# Nanobody edits against a cyanobacterial DUF6883 protein

The target was a DUF6883 domain-containing protein from Cyanobacteriota, possibly represented here by a single domain.

Target sequence: MKIPEDAIIPDPKLTQYLLILKQRNDKSKYLAQGGFYLENWQDLKTAIQNFIKENEAKEDITDEYGTYYKVIGELEGVNYCKLLVVTIWLKRAIDSQFYFVTLKPYRE

The binder was a 116-residue nanobody (VHH), numbered sequentially along its chain rather than by an antibody scheme.

Starting sequence: EVQLQASGGGLVQAGGSLRLSCAASRSITYDTDDGWYRQAPGKQRELVASINDDGITEYPDSVKGRFAISRDNAENTVYLQMNSLKPEDTAVYYCNTFTYLFGEFWGQGTQVTVSS

Structure prediction before any mutation:
């Protein structure tokens, strides 16, 4: 199955988390390898939207908030570099809407 | 709301060992990482161990090889094993959990005192 195209990627996940340099669990340096920065955050949103169209989702775990799905594949950077990533999505129990949770580098 | 309870501190002689525990009040799915910090009087709080959701651990050089962080997801508890303790390890130790859904949570401090 695939994450629906109407899945929500909240803008603050990009502008206040993924593209912000952090001491722990920093995503911004990895995303910079694909040419993603705070200044072009909308390109990252578009790249994630294309990524879920091209890659299958696998159901992972269910908790009181809903069912989580993982999408593993290559995220295409604005510089055409391919970043191997896991994106995590929540199908919310309250309304069945899919929400973006996080992105991280994929490692075997 | 998530509450973190840190415990296991105390007085120990140099060269000794302690194990700190940080218990969460509920299960948290897809934690981003857990960490331990310490703060000695007159110094800034510093990270001494972290473990991410893939189980990858990181330590500063000052404690590497002596401290080990671990996580038991079934018990919602994070541990810090501290070996070969030195007087400069004397500090209040704090646990910290970052979650993707609920943000960041801190435990209360637990005092570790290492005598010579």
């Amino acid at each position: 199955m695939k994450i629906p195209e109407d899945a929500i990627i909240p803008d603050p996940k990009l502008t206040q988390y993924l593209l912000i340099l952090k001491q722990r669990n920093d995503k911004s340096k990895y995303l910079a390898q694909g040419g993603f920065y705070l200044e072009n955050w909308q390109d990252l949103k578009t790249a994630i939207q294309n990524f879920i169209k091209e890659n299958e989702a696998k159901e992972d775990i269910t908790d009181e908030y809903g069912t989580y799905y993982k999408v593993i594949g290559e995220l295409e950077g604005v510089n055409y570099c391919k970043l191997l990533v896991v994106t995590i999505w929540l199908k919310r129990a309250i309304d069945s809407q899919f929400y973006f949770v996080t992105l991280k580098p994929y490692r075997e | 709301e998530v509450q973190l309870q840190a415990s296991g501190g105390g007085l120990v002689q140099a060269g000794g060992s302690l194990r700190l525990s940080c218990a969460a009040s509920r299960s948290i799915t897809y934690d981003t990482d857990d960490g331990w910090y310490r703060q000695a009087p007159g110094k800034q709080r510093e990270l001494v161990a972290s473990i991410n959701d893939d189980g990858i651990t990181e330590y500063p050089d000052s404690v590497k090889g002596r401290f080990a962080i671990s996580r038991d997801n079934a018990e919602n508890t994070v541990y810090l094993q501290m070996n070969s303790l030195k007087p400069e390890d004397t500090a209040v130790y704090y646990c910290n959990t970052f979650t993707y859904l609920f943000g960041e949570f801190w435990g209360q401090g637990t005092q570790v005192t290492v005598s010579s």

The target site included strand residues D60, I61, D63, Y68, I88, V101, T102 and K104, helical residues K13 and Y17, and loop residues R24, N25 and Y65. Each round edited the parent sequence, meaning the best design so far, and was compared with it. All structures and binding effects were calculated, and only experiments could confirm them.

## CDR3 and the CDR1 edge

Round 1 changed G to K at position 35 and L to F at position 101. Binder G35 had grazed target R24, and L101 had packed against target Y68. Predicted binding was sharply reduced, and no reliable pose emerged. A positive charge near R24 or a bulkier ring near Y68 could have been responsible.

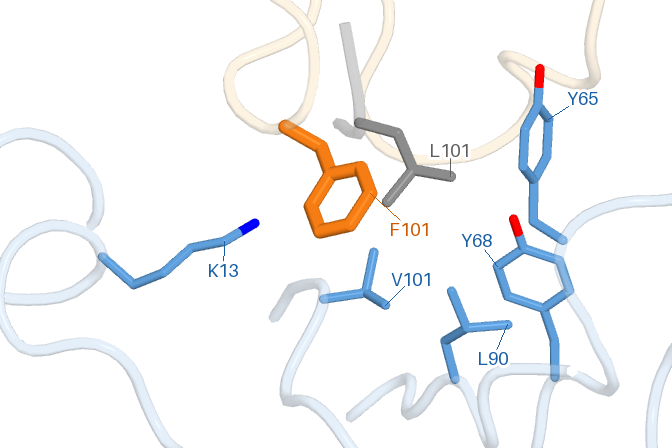
L to F at position 101 near target Y65, Y68 and V101, with the old side chain gray, the new one orange and target residues blue. Throughout, dashed lines are the polar contacts of just the one model drawn; the text follows the consensus of the predictions, so the two can differ.

Round 2 combined N to W at position 96 with Y to R at position 100. N96 had hydrogen-bonded to target R24, while Y100 had rested on target Y17, V101 and T102 and bonded to K13 through its backbone. The variant was a far poorer predicted binder and could not be placed with confidence. Either the lost amide or the lost ring may have mattered.

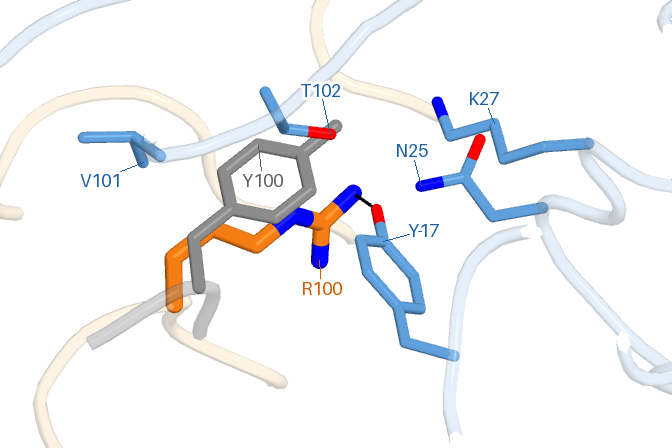
Y to R at position 100, with target Y17, V101 and T102.

Round 3 made L to I at position 101 and F to Y at position 102, where the old residues had lain against target Y68 and Y65, respectively. Computed binding went down steeply. The pose was too uncertain to explain why such conservative edits cost so much.

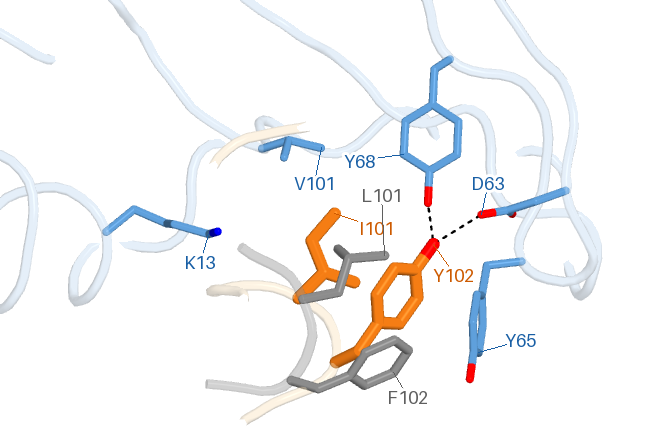
L to I at position 101 and F to Y at position 102, with target Y65 and Y68.

Round 4 changed L to R at position 101 alone, again replacing the leucine beside target Y68. This was predicted to diminish binding. No dependable pose was found, but a charged group plausibly suited that largely nonpolar patch less well.

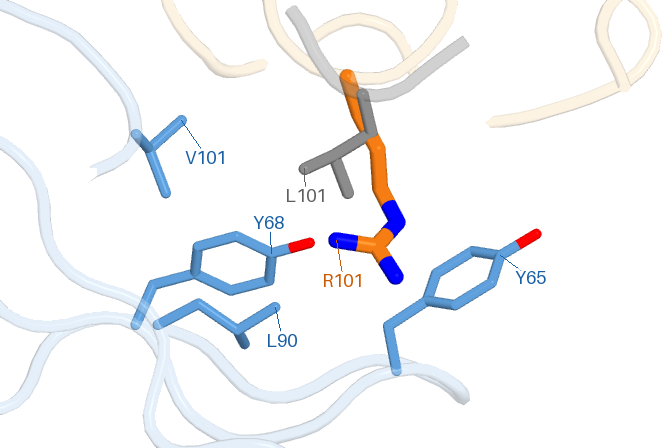
L to R at position 101, with target Y65, Y68, L90 and V101.

Round 5 made N to K at position 96, the hydrogen-bond partner of target R24. The result was expected to be a much weaker binder, and its placement was uncertain. Lysine, like tryptophan in round 2, has no side-chain acceptor for arginine, and its charge may also have repelled R24.

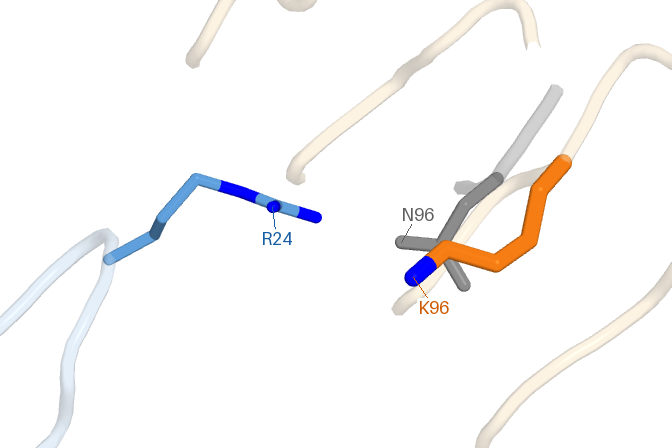
N to K at position 96, with target R24.

## CDR1 along the target strands

Round 6 changed R to I at position 26 and D to Y at position 31. R26 had only brushed target E64 and Y65, and D31 had no persistent contact. Predicted binding was improved, and both edits entered the parent sequence. I26 remained peripheral, but Y31 hydrogen-bonded to target D60 and packed on Y68 and I88. Binder N96 engaged R24 more closely, while L101 left Y68. A neutral ring with a hydroxyl probably suited this partly acidic, partly nonpolar surface better than aspartate, although the edits were not tested separately.

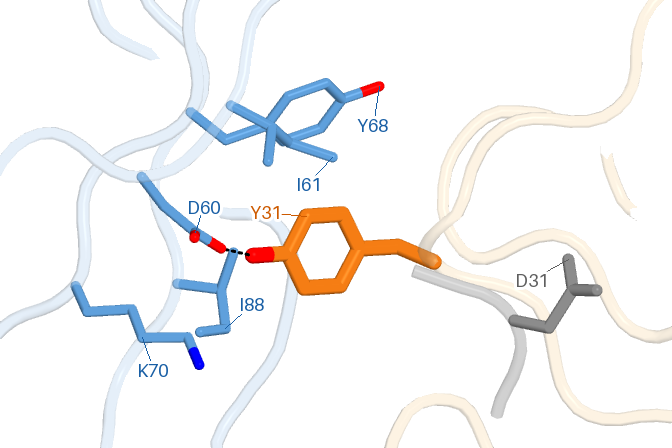
D to Y at position 31, with target D60, Y68 and I88.

Round 7 made T to G at position 29, which by then lay only loosely against target D63 and Y68. Computed binding went up, and the glycine was carried forward. G29 itself made little contact, but new backbone hydrogen bonds joined binder S27 to target Y65, and binder Y30 to target D63 and Y68. Glycine's flexibility may have let the loop settle closer.

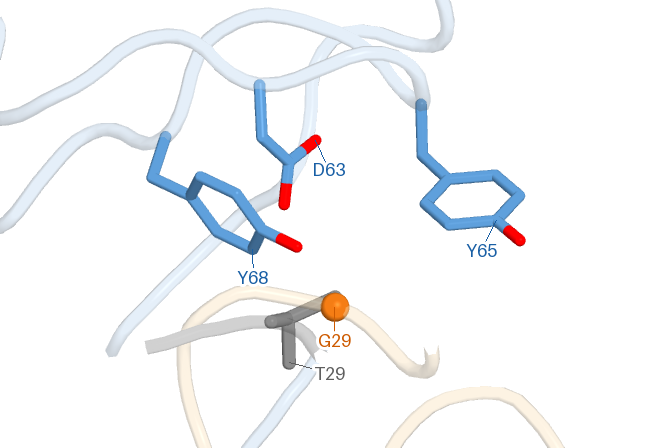
T to G at position 29, with target D63, Y65 and Y68.

## Aromatic contacts of CDR1 and CDR3

Round 8 changed Y to F at both positions 30 and 100. Y30 had packed on target I61 and Y68, and Y100 had by now added a hydrogen bond to target N25. The variant was a poorer predicted binder. Both rings kept their packing, but the N25 bond and the backbone bond from position 30 to Y68 disappeared. At least one hydroxyl therefore seemed useful.

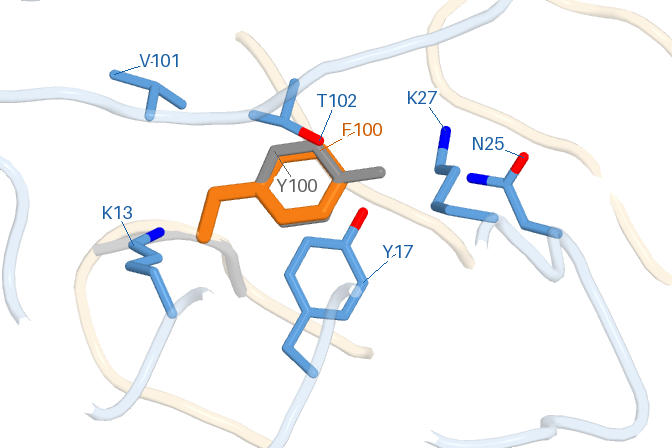
Y to F at position 100, with target Y17, N25, V101 and T102.

Round 9 paired Y to R at position 31 with F to V at position 102. Y31 had engaged target D60, Y68 and I88, and F102 had leaned on Y65. The pair was predicted to diminish binding greatly. V102 still reached Y65, whereas R31 found no lasting partner, and binder S27, Y30 and D33 each lost a backbone bond. This pointed toward position 31 without excluding a cost from the valine.

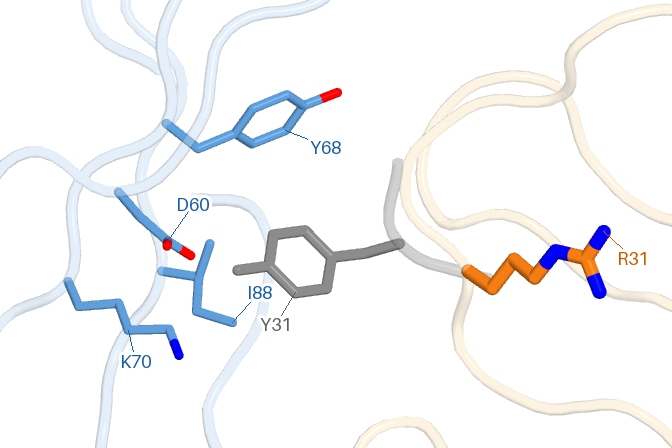
Y to R at position 31, with target D60, Y68 and I88.

Round 10 made Y to F at position 31 and D to S at position 53, in CDR2. Y31 had hydrogen-bonded to target D60, while D53 had formed a salt bridge with K104 and a hydrogen bond with N25. Predicted binding was heavily reduced. F31 packed on Y68, I88 and V101 but lost the D60 bond, and S53 scarcely reached K104. Contacts gained elsewhere apparently could not offset the combined polar losses.

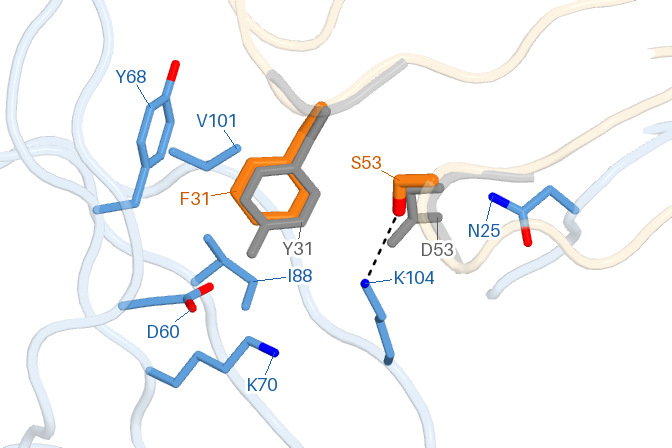
Y to F at position 31 and D to S at position 53, with target N25, D60, Y68 and K104.

Round 11 changed only Y to T at position 30, whose ring had covered target I61 and Y68. Computed binding went down. T30 kept I61 and added a hydrogen bond to D63, but lost both packing and backbone bonding to Y68. Threonine was probably too small to stand in for the ring.

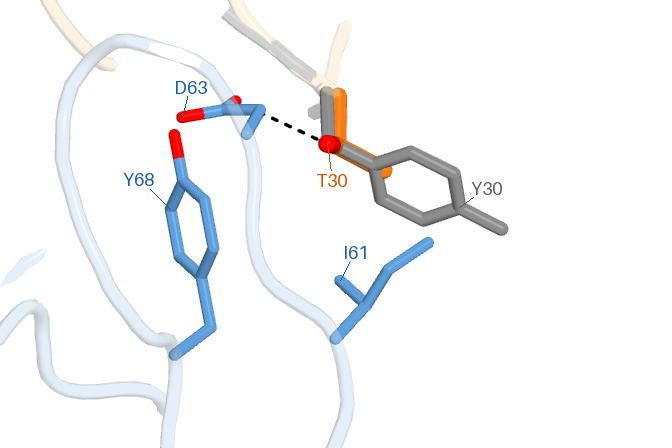
Y to T at position 30, with target I61, D63 and Y68.

## The CDR3 tip

Round 12 made F to D at position 102, which had stacked against target Y65. The variant was expected to be a weaker binder. D102 held no steady contact, and binder Y30 lost its backbone bond to target Y68. A short, charged side chain likely preferred water to the aromatic surface of Y65.

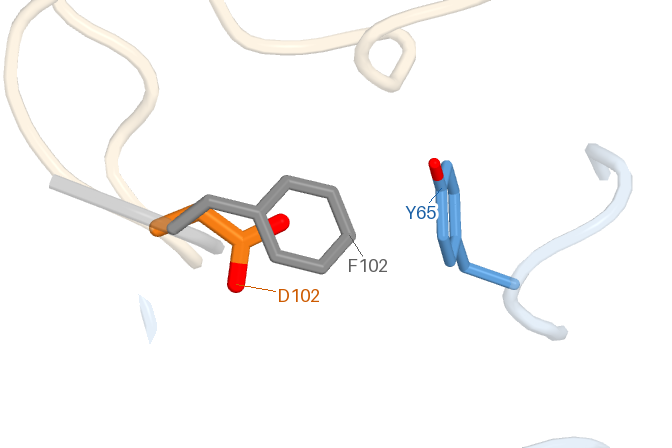
F to D at position 102, with target Y65.

Round 13 changed Y to E at position 100, replacing the ring that had touched target Y17, N25, V101 and T102. Predicted binding was reduced. E100 kept the packing partners, formed a salt bridge with K13 and hydrogen-bonded to Y17 and T102. However, the N25 bond was gone, as were the backbone bonds of binder Y30. The new polar contacts may not have repaid the cost of partly burying a charge.

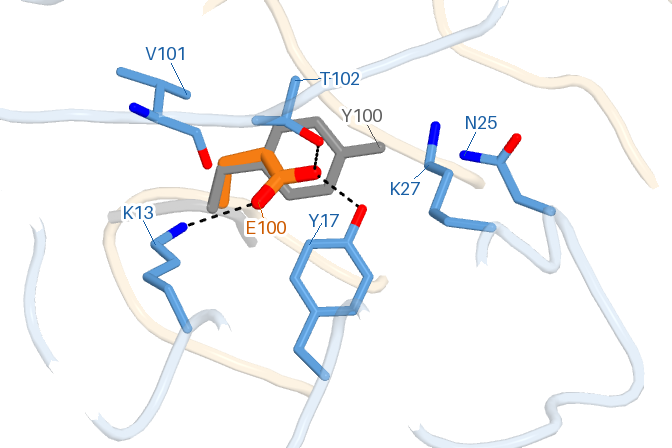
Y to E at position 100, with target K13, Y17, N25 and T102.

Round 14 made L to P at position 101, where leucine now packed on target Y65. This gave a much poorer predicted binder. P101 merely skimmed Y68, and binder Y30 lost its hold on that residue. Proline's short reach and constrained backbone may have disturbed both loops.

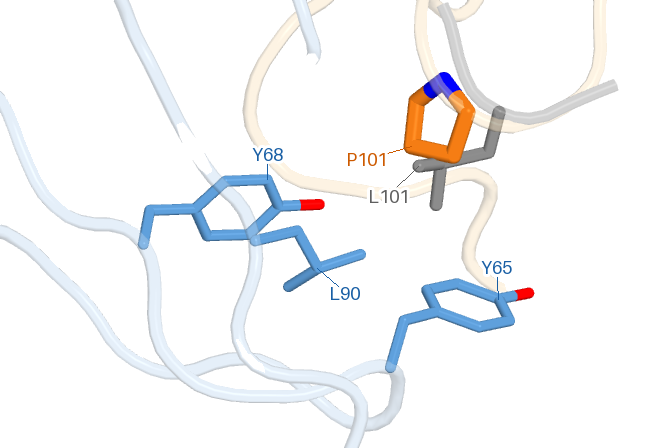
L to P at position 101, with target Y65, Y68 and L90.

## CDR1 and the Y65 region

Round 15 combined S to R at position 27 with Y to F at position 30. Their backbones had bonded to target Y65 and to D63 and Y68, respectively. Computed binding went down. Those bonds all vanished, F30 retained only I61, and binder D33 lost its contacts with target R24, including a salt bridge. Despite new packing by Y31 and Y100, the binder appeared to have shifted into a less favorable pose.

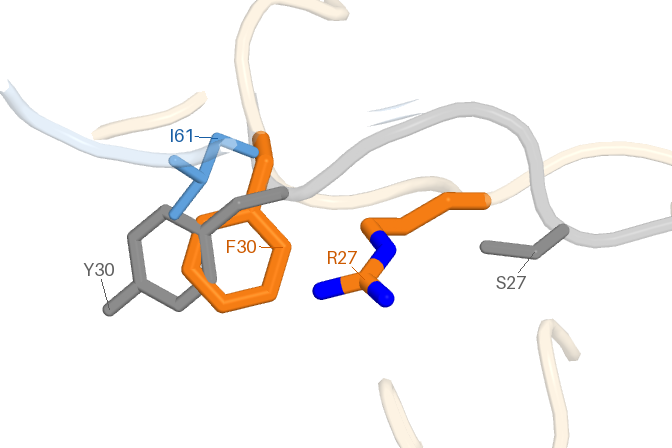
S to R at position 27 and Y to F at position 30 near target I61, with the old binder laid onto the new pose.

Round 16 changed I to R at position 26 and T to S at position 32. I26 had lightly touched target Y65, and T32 had no regular partner. These edits were predicted to boost binding, and both were kept. The restored R26 now hydrogen-bonded to Y65, while S32 stayed clear of the target. Arginine's long, polar side chain may have suited the resettled loop, though serine could have helped indirectly.

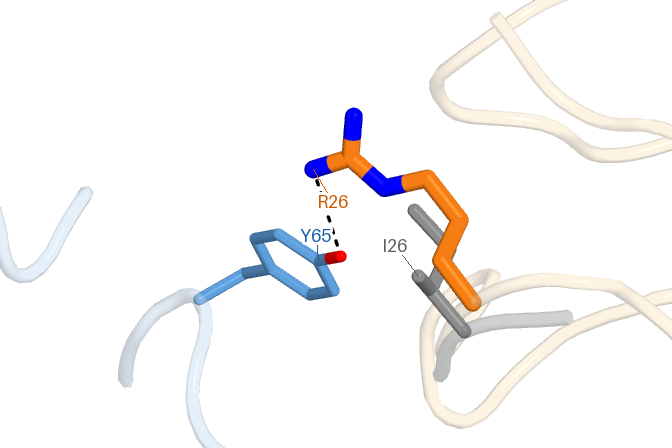
I to R at position 26, with target Y65.

Round 17 made Y to A at position 30 and F to L at position 102. The old rings had rested on target I61 and Y68, and on Y65, respectively. Predicted binding was greatly reduced. Both replacements kept their partners, and binder D33 lost a hydrogen bond to target N25. These contacts did not explain so large a drop, although smaller side chains would bury less surface.

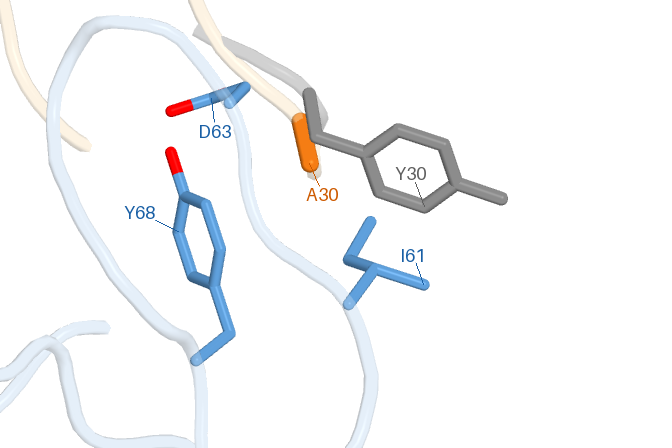
Y to A at position 30, with target I61, D63 and Y68.

## The complete interface

The best design came from round 16. It had a confidently modelled interface and was expected to be a far stronger binder than the start. Its net edits were T to G at position 29, D to Y at position 31 and T to S at position 32.

Final sequence: EVQLQASGGGLVQAGGSLRLSCAASRSIGYYSDDGWYRQAPGKQRELVASINDDGITEYPDSVKGRFAISRDNAENTVYLQMNSLKPEDTAVYYCNTFTYLFGEFWGQGTQVTVSS

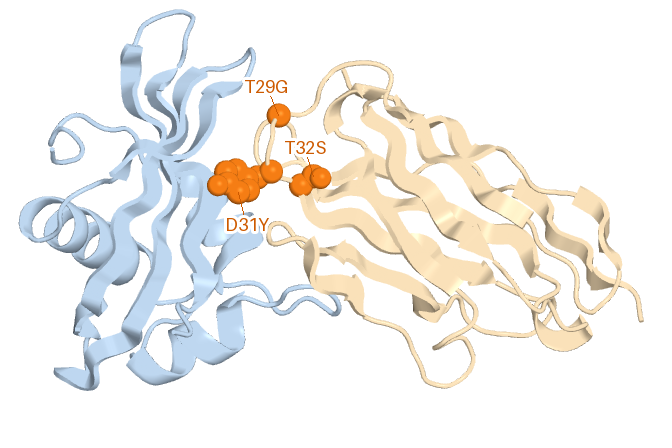
The final complex, with the target pale blue, the binder pale orange and side chains that differ from the start as orange spheres.

The predictions favored a binder that covered target I61, Y68 and I88 with tyrosines at positions 30 and 31, the latter also bonding to D60. They favored a flexible glycine at 29, with the neighboring backbone free to bond to target D63, Y65 and Y68. In CDR3, tyrosine at 100 suited target Y17, N25, V101 and T102, while leucine at 101 and phenylalanine at 102 suited Y65, which binder R26 also reached.

The target's basic residues were met by acids and hydrogen-bond acceptors: binder D33, Y37 and N96 at R24, and D53 and D54 at K104. Of these, only N96 was edited alone. The predictions disfavored a positive charge at 96, charged replacements at 100 to 102, proline at 101 and smaller side chains in place of the interface rings, even where a replacement added polar contacts.